Editing a minibinder against a carrier domain-containing protein

The surface that the binder covered was a largely helical patch on a carrier domain-containing protein from Intrasporangiaceae. It had a nonpolar center and a rim of charged side chains.

Target sequence: MTPDKARTIYLKAVRKVAPDADLEAVRAGADVRYVCHLDPPRFCSFVGRLSELAGFEVHLDDADADSLRTIDDAVRFLVNESSRLTLLGLHTAG

Starting binder, 83 residues: PSRRERLERTRDELVKVAEEAAEELKREGMEPEDAERYLEQIKSFLKELVEKEDVKALRRMRSIIRIGVKFLKEEIREKAARQ

The two are predicted to dock like this:
């Protein structure tokens, strides 16, 4: 997964679950906790949408939750996780 | 057990997690009405997920509840620090 694809995936997921969000602020690095109203249903849907678009399940622990707060952190997480799963044979390019 | 029974068991476990979360938030200083609203929102969503048989979303909810508590505790502490 390229960083550009990861950016696109993140922004699509934000738009899907928070269509009224300030996407320019998100693109500029704003923390999605404050830009979006991510109550539990919306946050669950956000992670689900990221997982669908990325082609692998995004697992949330404390470190992973912090990694999804800004677009640059999320891009780094998605690119690294995609590479890790490919290296281990756990993710197909389907 | 059937798929539906497994989902209902998972929902019941997550309701307990959410109940514990609401009590923790009250101990941290959240108004009881707000903590109960948080709990009811989660219970309503879990019911929806079981009805849709959305296994993946249901499995995410333990982490979602924990992260939500973390964020709300941060907000409570920040508000207290400003006063």
């Amino acid at each position: 997964m390229t960083p550009d694809k990861a950016r696109t995936i993140y922004l699509k997921a934000v738009r899907k679950v928070a269509p009224d969000a300030d996407l320019e602020a998100v693109r500029a690095g704003a923390d999605v906790r404050y830009v979006c109203h991510l109550d539990p249903p919306r946050f669950c849907s956000f992670v689900g949408r990221l997982s669908e678009l990325a082609g692998f399940e995004v697992h949330l622990d404390d470190a992973d939750a912090d990694s999804l707060r800004t677009i640059d952190d999320a891009v780094r997480f998605l690119v690294n996780e995609s590479s890790r799963l490919t290296l281990l044979g756990l993710h197909t390019a389907g | 057990p059937s798929r539906r029974e497994r989902l209902e068991r998972t929902r019941d476990e997550l309701v307990k997690v959410a109940e514990e979360a609401a009590e923790e938030l009250k101990r941290e200083g959240m108004e009881p009405e707000d903590a109960e609203r948080y709990l009811e929102q989660i219970k309503s969503f879990l019911k929806e997920l079981v009805e849709k048989e959305d296994v993946k979303a249901l499995r995410r909810m333990r982490s979602i509840i924990r992260i939500g508590v973390k964020f709300l505790k941060e907000e409570i502490r920040e508000k207290a620090a400003r006063q």

All structures and binding outcomes here were predicted by a model, and none was measured.

At the start, the binder's second helix lay against the target's Pro40, Pro41 and Cys44. Its third helix covered the target's Phe43, Cys44, Val47, Leu60 and Ala65 and formed salt bridges around them. A script chose the edits, and each trial was compared with the parent, the best design up to that point.

Per the prediction, Phe71His appeared neutral for binding. The binder's phenylalanine had rested on the target's Arg33, and histidine kept that contact while adding a hydrogen bond. Either ring seemed adequate there, and the parent stayed.

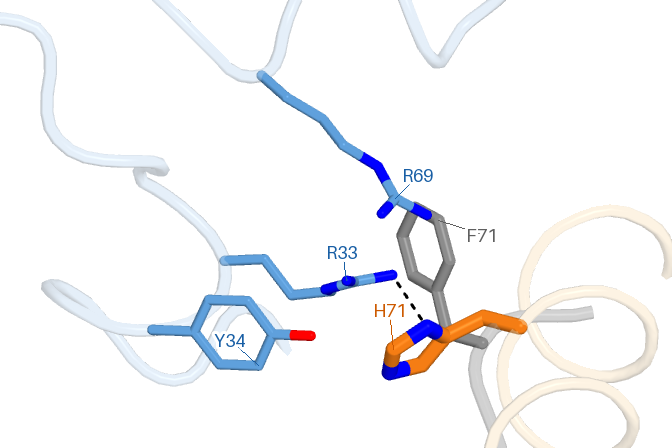
Phe71His near the target's Arg33, Tyr34 and Arg69, with the old side chain gray, the new one orange and target residues blue. In every panel, a dashed line is a polar contact in that particular model; the text counts only contacts that most of the models share.

The outcome of Ile67Leu+Glu74Leu was a large predicted loss of binding, and the pair was dropped. In the parent, Ile67 had packed against the target's Phe43, Leu60 and Ala65, while Glu74 paired with the target's Arg33. The variant could not be placed reliably. Removing the charge or reshaping the nonpolar contact could each have been responsible.

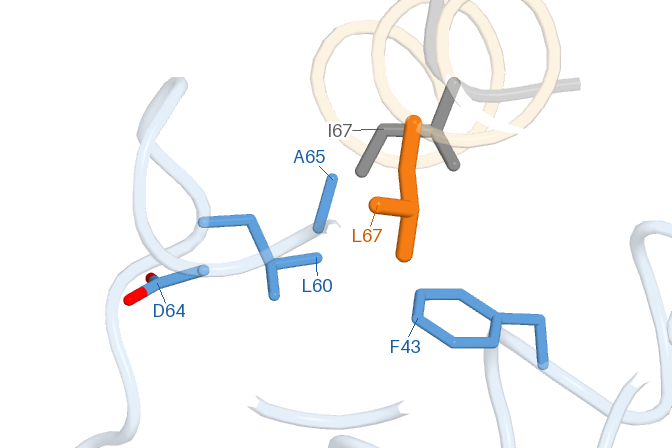
Ile67Leu with the target's Phe43, Leu60 and Ala65.

With Tyr38Met, the binder was predicted to hold the target much more loosely. Tyrosine had lain on the target's Pro40, but methionine found no stable partner, and the binder's Gln41 lost the target's Asp39 and Pro41. Aromatic rings stack well on proline, which a flexible chain probably could not imitate. Tyr38 stayed.

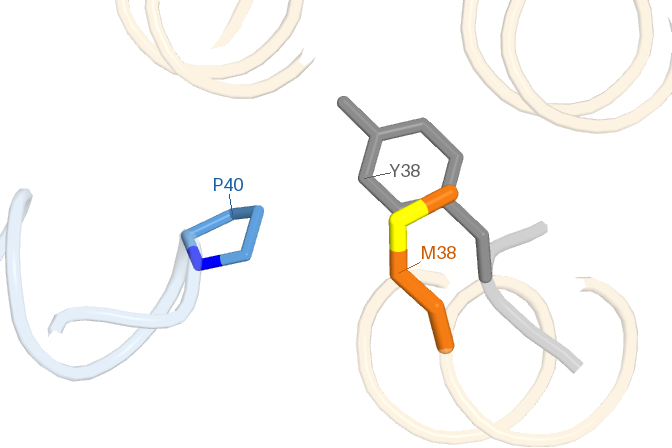
Tyr38Met beside the target's Pro40.

The modelled interaction between the target and the Ile64Met+Glu74Trp variant suffered badly, so neither edit was kept. Isoleucine had covered the target's Pro40, Phe43 and Cys44, whereas methionine only grazed Cys44. Tryptophan replaced the salt bridge with broad packing on the target's Arg33, Phe43, Ala65, Asp66 and Arg69. The binder shifted, and its Gln41 lost its contacts. New packing at the rim apparently could not repay these losses.

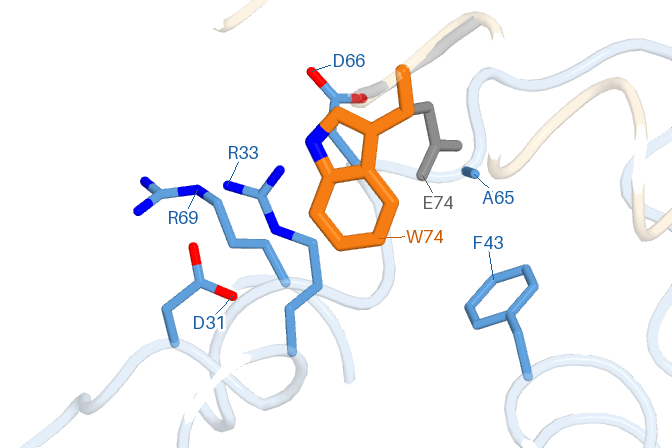
Glu74Trp among the target's Arg33, Phe43, Asp66 and Arg69, with the old binder laid onto the new pose.

It seemed that Glu78Arg left predicted affinity higher, and this variant became the parent. Both side chains only brushed the target's Tyr34. Elsewhere, the binder's Glu75 gained a hydrogen bond to that tyrosine, and its Ser63 traded one with the target's Leu60 backbone for one with Asp61. Any benefit was probably indirect, since the arginine's own contacts did not explain it.

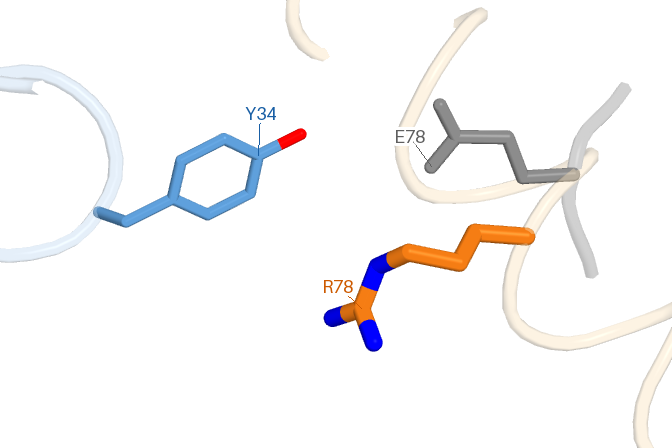
Glu78Arg beside the target's Tyr34.

In the model, Phe71Trp+Leu72Ala appeared to boost binding, and both edits were carried forward. Phenylalanine had touched the target's Arg33 and Tyr34, while tryptophan reached Arg33, Phe43 and Arg69. Binder position 72 had no lasting contact in either form. A larger ring joining the nonpolar center to the flanking arginines was the likelier cause, though it was not tested alone.

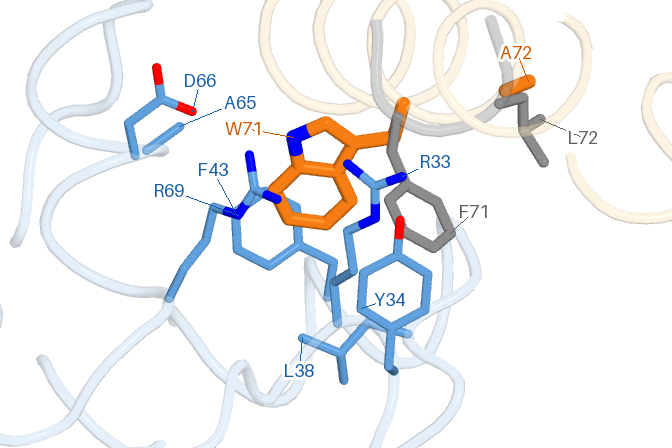
Phe71Trp+Leu72Ala, with the target's Arg33, Tyr34, Phe43 and Arg69.

The outcome of Lys70Ser was a predicted loss of binding. Lysine had formed a salt bridge with the target's Asp66, and the short, uncharged serine made no steady contact. A new backbone hydrogen bond from the binder's Trp71 to the target's Arg33 apparently did not compensate. Lys70 was retained.

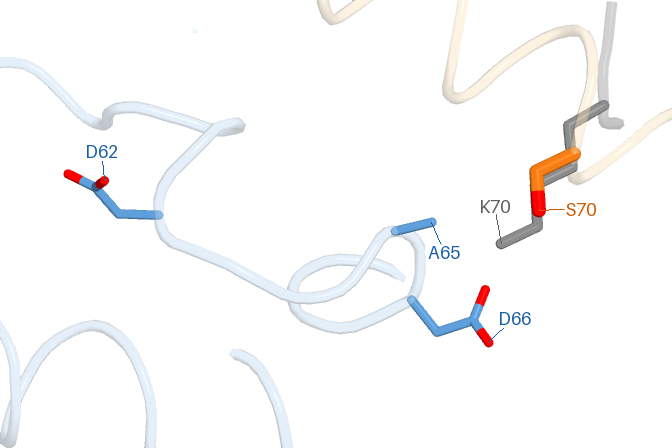
Lys70Ser near the target's Asp62, Ala65 and Asp66.

As for Phe45Arg+Ala57Val+Glu74Met+Glu75Lys, the model predicted far looser binding and gave no dependable pose. The binder's Phe45 had covered the target's Pro41 and Cys44, and its Glu74 had paired with the target's Arg33 and Arg69. Its Ala57 and Glu75 had made only glancing contacts. Putting charge on a nonpolar patch and removing acids near arginines were both plausible causes. All four edits were discarded.

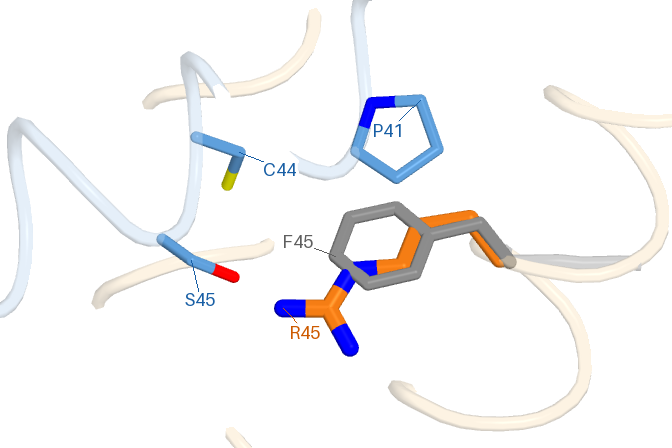
Phe45Arg with the target's Pro41, Cys44 and Ser45, the variant laid onto the earlier design's pose.

The computed interaction between the target and the Arg6Met+Tyr38Phe+Gln41Ser+Ile64Val variant benefited, making it the new parent. Phe38 kept a ring on the target's Pro40. Val64 still covered the target's Pro40, Phe43 and Cys44 but no longer reached Leu60. Ser41 gave up glutamine's hydrogen bond to the target's Asp39, and binder position 6 remained out of contact. The contacts did not explain the gain, but suggested that this hydrogen bond and the tyrosine hydroxyl were dispensable.

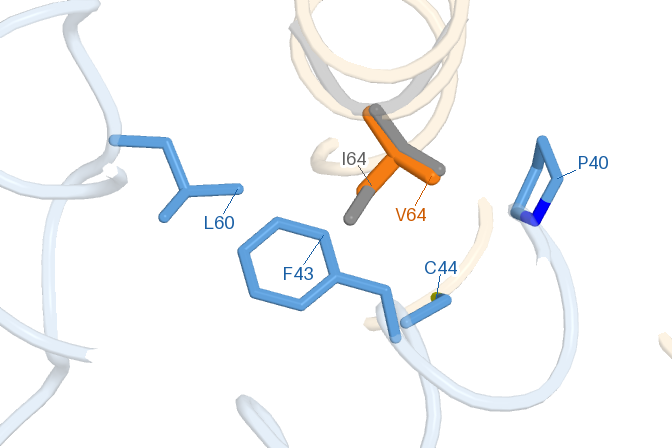
Ile64Val against the target's Pro40, Phe43, Cys44 and Leu60.

It seemed that Arg60Glu left predicted affinity far lower, and it was rejected. Arginine had lain along the target's Cys44 and Val47 and paired with its Glu57. Glutamate instead hydrogen-bonded to the target's His59 and Leu60 backbone, and the binder's Met61, Val64 and Trp71 each lost a packing contact. Arginine probably suited this spot by supplying both a long nonpolar stem and a positive tip.

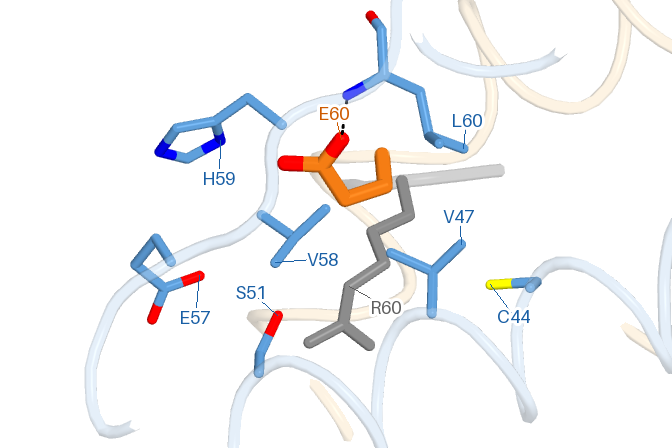
Arg60Glu near the target's Cys44, Val47, Glu57, His59 and Leu60.

Per the prediction, Phe45Gln+Trp71Glu appeared to compromise binding severely, and the parent stood. No trustworthy pose emerged. Phe45 had covered the target's Pro41 and Cys44, while Trp71 had packed on the target's Arg33, Phe43, Ala65 and Arg69 and hydrogen-bonded to Asp66. Smaller polar side chains presumably could not replace these rings, though the two effects were not separated.

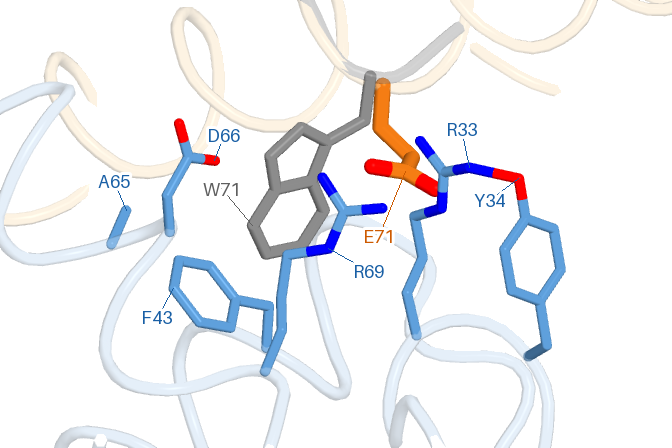
Trp71Glu among the target's Arg33, Phe43, Asp66 and Arg69, the variant laid onto the earlier design's pose.

The outcome of Lys70Arg was no real change in predicted binding, so lysine stayed. Arginine kept the salt bridge to the target's Asp66 and added packing, a salt bridge and a backbone hydrogen bond at its Asp62. Taken with the serine result, this suggested that a long positive side chain mattered more than the extra contacts.

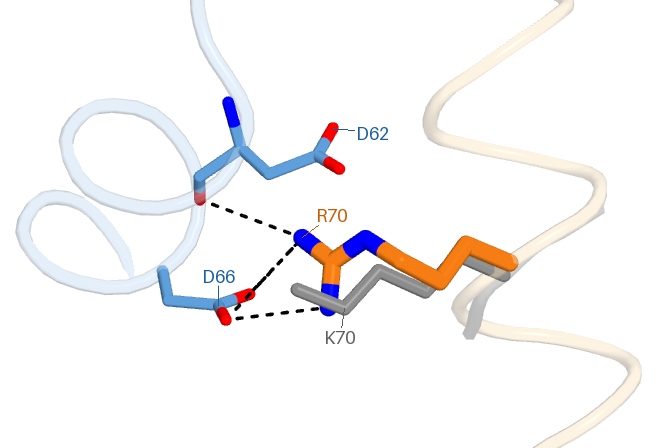
Lys70Arg with the target's Asp62 and Asp66.

With Ile67Thr, the binder was expected to hold the target about as tightly as the parent did. Threonine kept the target's Phe43 and Ala65 but lost Leu60. It branches close to the backbone, as isoleucine does, which may have preserved enough of the fit. The edit was not adopted.

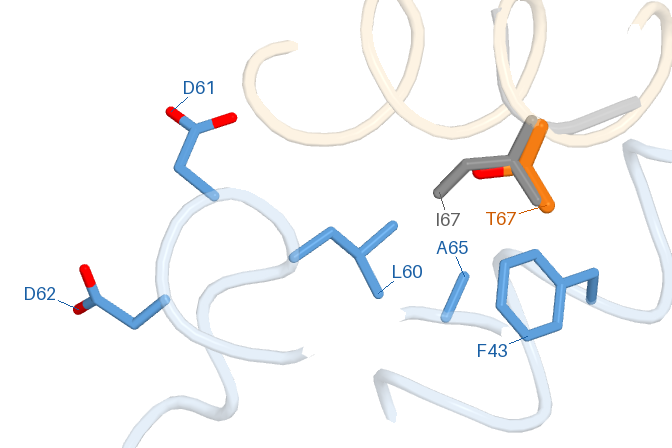
Ile67Thr near the target's Phe43, Leu60 and Ala65.

The modelled interaction between the target and the Val17Leu variant was essentially unaffected. This position lay in the binder's first helix, where neither residue engaged the target. The parent was kept.

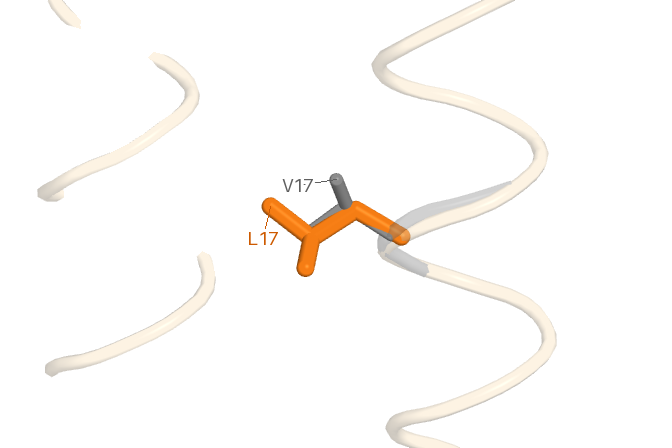
Val17Leu, with no target residue close enough to be drawn.

It seemed that Ala57Arg+Glu75Arg left predicted affinity lower, and the pair was set aside. Alanine had only skimmed the target's Cys44, whereas Arg57 packed on it and paired with the target's Glu52. Arg75, however, lost glutamate's hydrogen bond to the target's Tyr34. The binder's Arg78 took up that bond but came close to the target's Arg33. Crowded positive charge may have outweighed the new salt bridge.

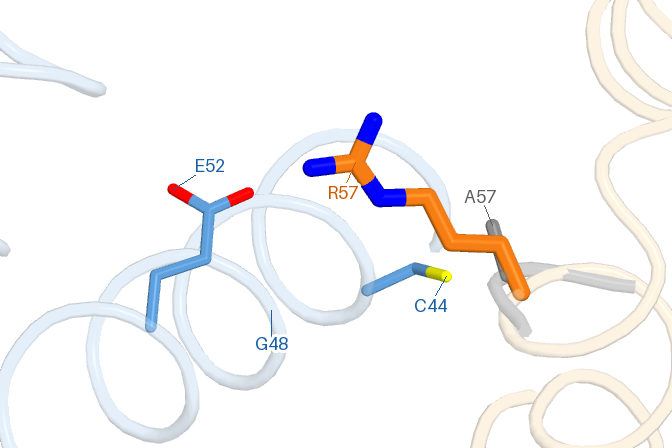
Ala57Arg near the target's Cys44, Gly48 and Glu52.

In the model, Val64Phe+Glu74Arg appeared to weaken binding greatly, and neither edit was kept. Phenylalanine left the target's Pro40 and reached Val47 and Leu60, still touching Phe43 and Cys44. Position 74 had paired with the target's Arg69 while lying near its Asp66, and arginine swapped that attraction and repulsion. The binder's Arg60 also lost the target's Val47, and its Arg66 lost the target's Asp62. Excess bulk in the center was a plausible cause, but the charge reversal could not be excluded.

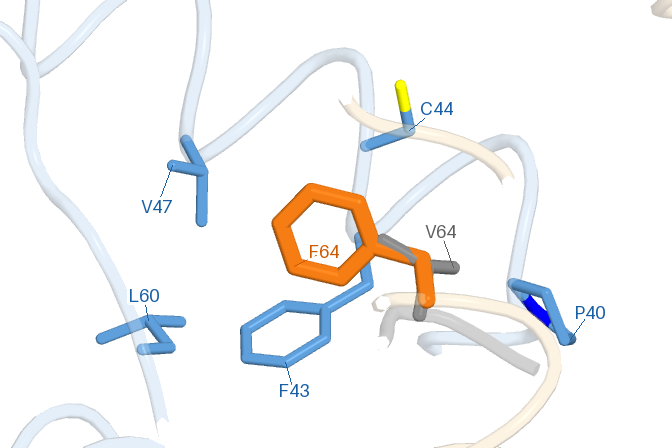
Val64Phe against the target's Pro40, Phe43, Cys44, Val47 and Leu60.

The outcome of Ser63Ala+Arg78Glu was little change in predicted binding, and the parent remained. Alanine rested on the target's Leu60 as serine had. Glu78 formed a hydrogen bond to the target's Tyr34 while the binder's Glu75 lost its own. That exchange may have evened out, and it suggested that the earlier benefit of Arg78 depended on context.

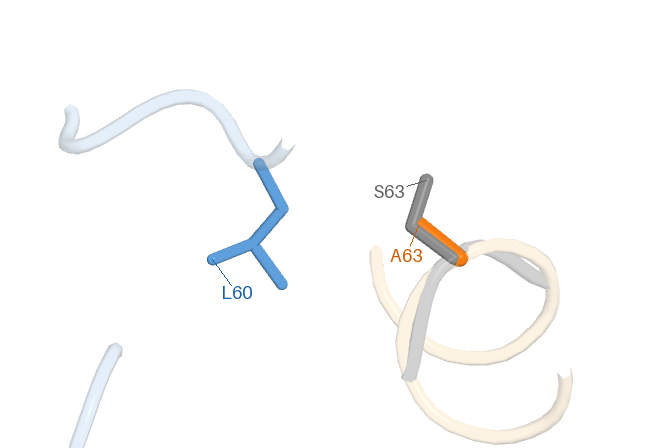
Ser63Ala beside the target's Leu60.

The best design carried Arg6Met+Tyr38Phe+Gln41Ser+Ile64Val+Phe71Trp+Leu72Ala+Glu78Arg. It was predicted to bind far better than the starting binder, with a confidently modelled interface.

Final sequence: PSRREMLERTRDELVKVAEEAAEELKREGMEPEDAERFLESIKSFLKELVEKEDVKALRRMRSVIRIGVKWAKEEIRRKAARQ

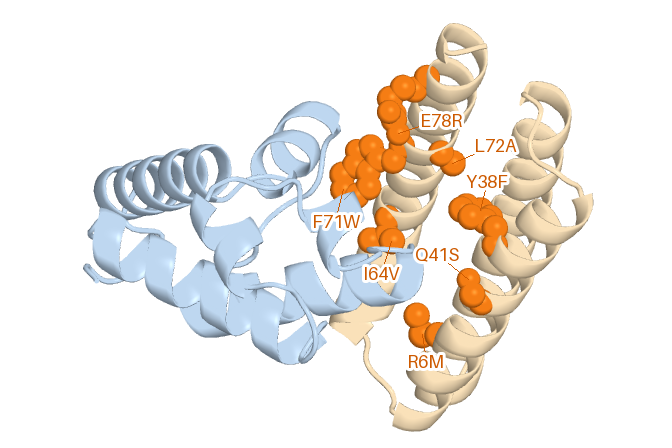
The final complex, with the target pale blue, the binder pale orange and side chains that differ from the start as orange spheres.

Overall, the predictions favored a binder with aromatic rings at 38 and 45 over the target's Pro40 and Pro41, and compact branched side chains at 64 and 67 around the target's Phe43. Tryptophan at binder position 71 spanned the target's Phe43, Arg33 and Arg69. At the rim, they favored arginine at binder position 60 for the target's Glu57, and lysine or arginine at 70 for the target's Asp66. The binder's Arg66, paired with the target's Asp62, was never varied. Glutamate at binder position 74 looked worth keeping near the target's arginines, since every variant lacking it fared far worse, though each carried other edits.

The clearest things to avoid, by prediction, were losing the ring at binder position 38, placing an acid at 60 and removing the long positive side chain at 70. Combined edits also argued, less firmly, against polar replacements at 45, glutamate at 71, longer or bulkier residues at 64 and positive charge at 75.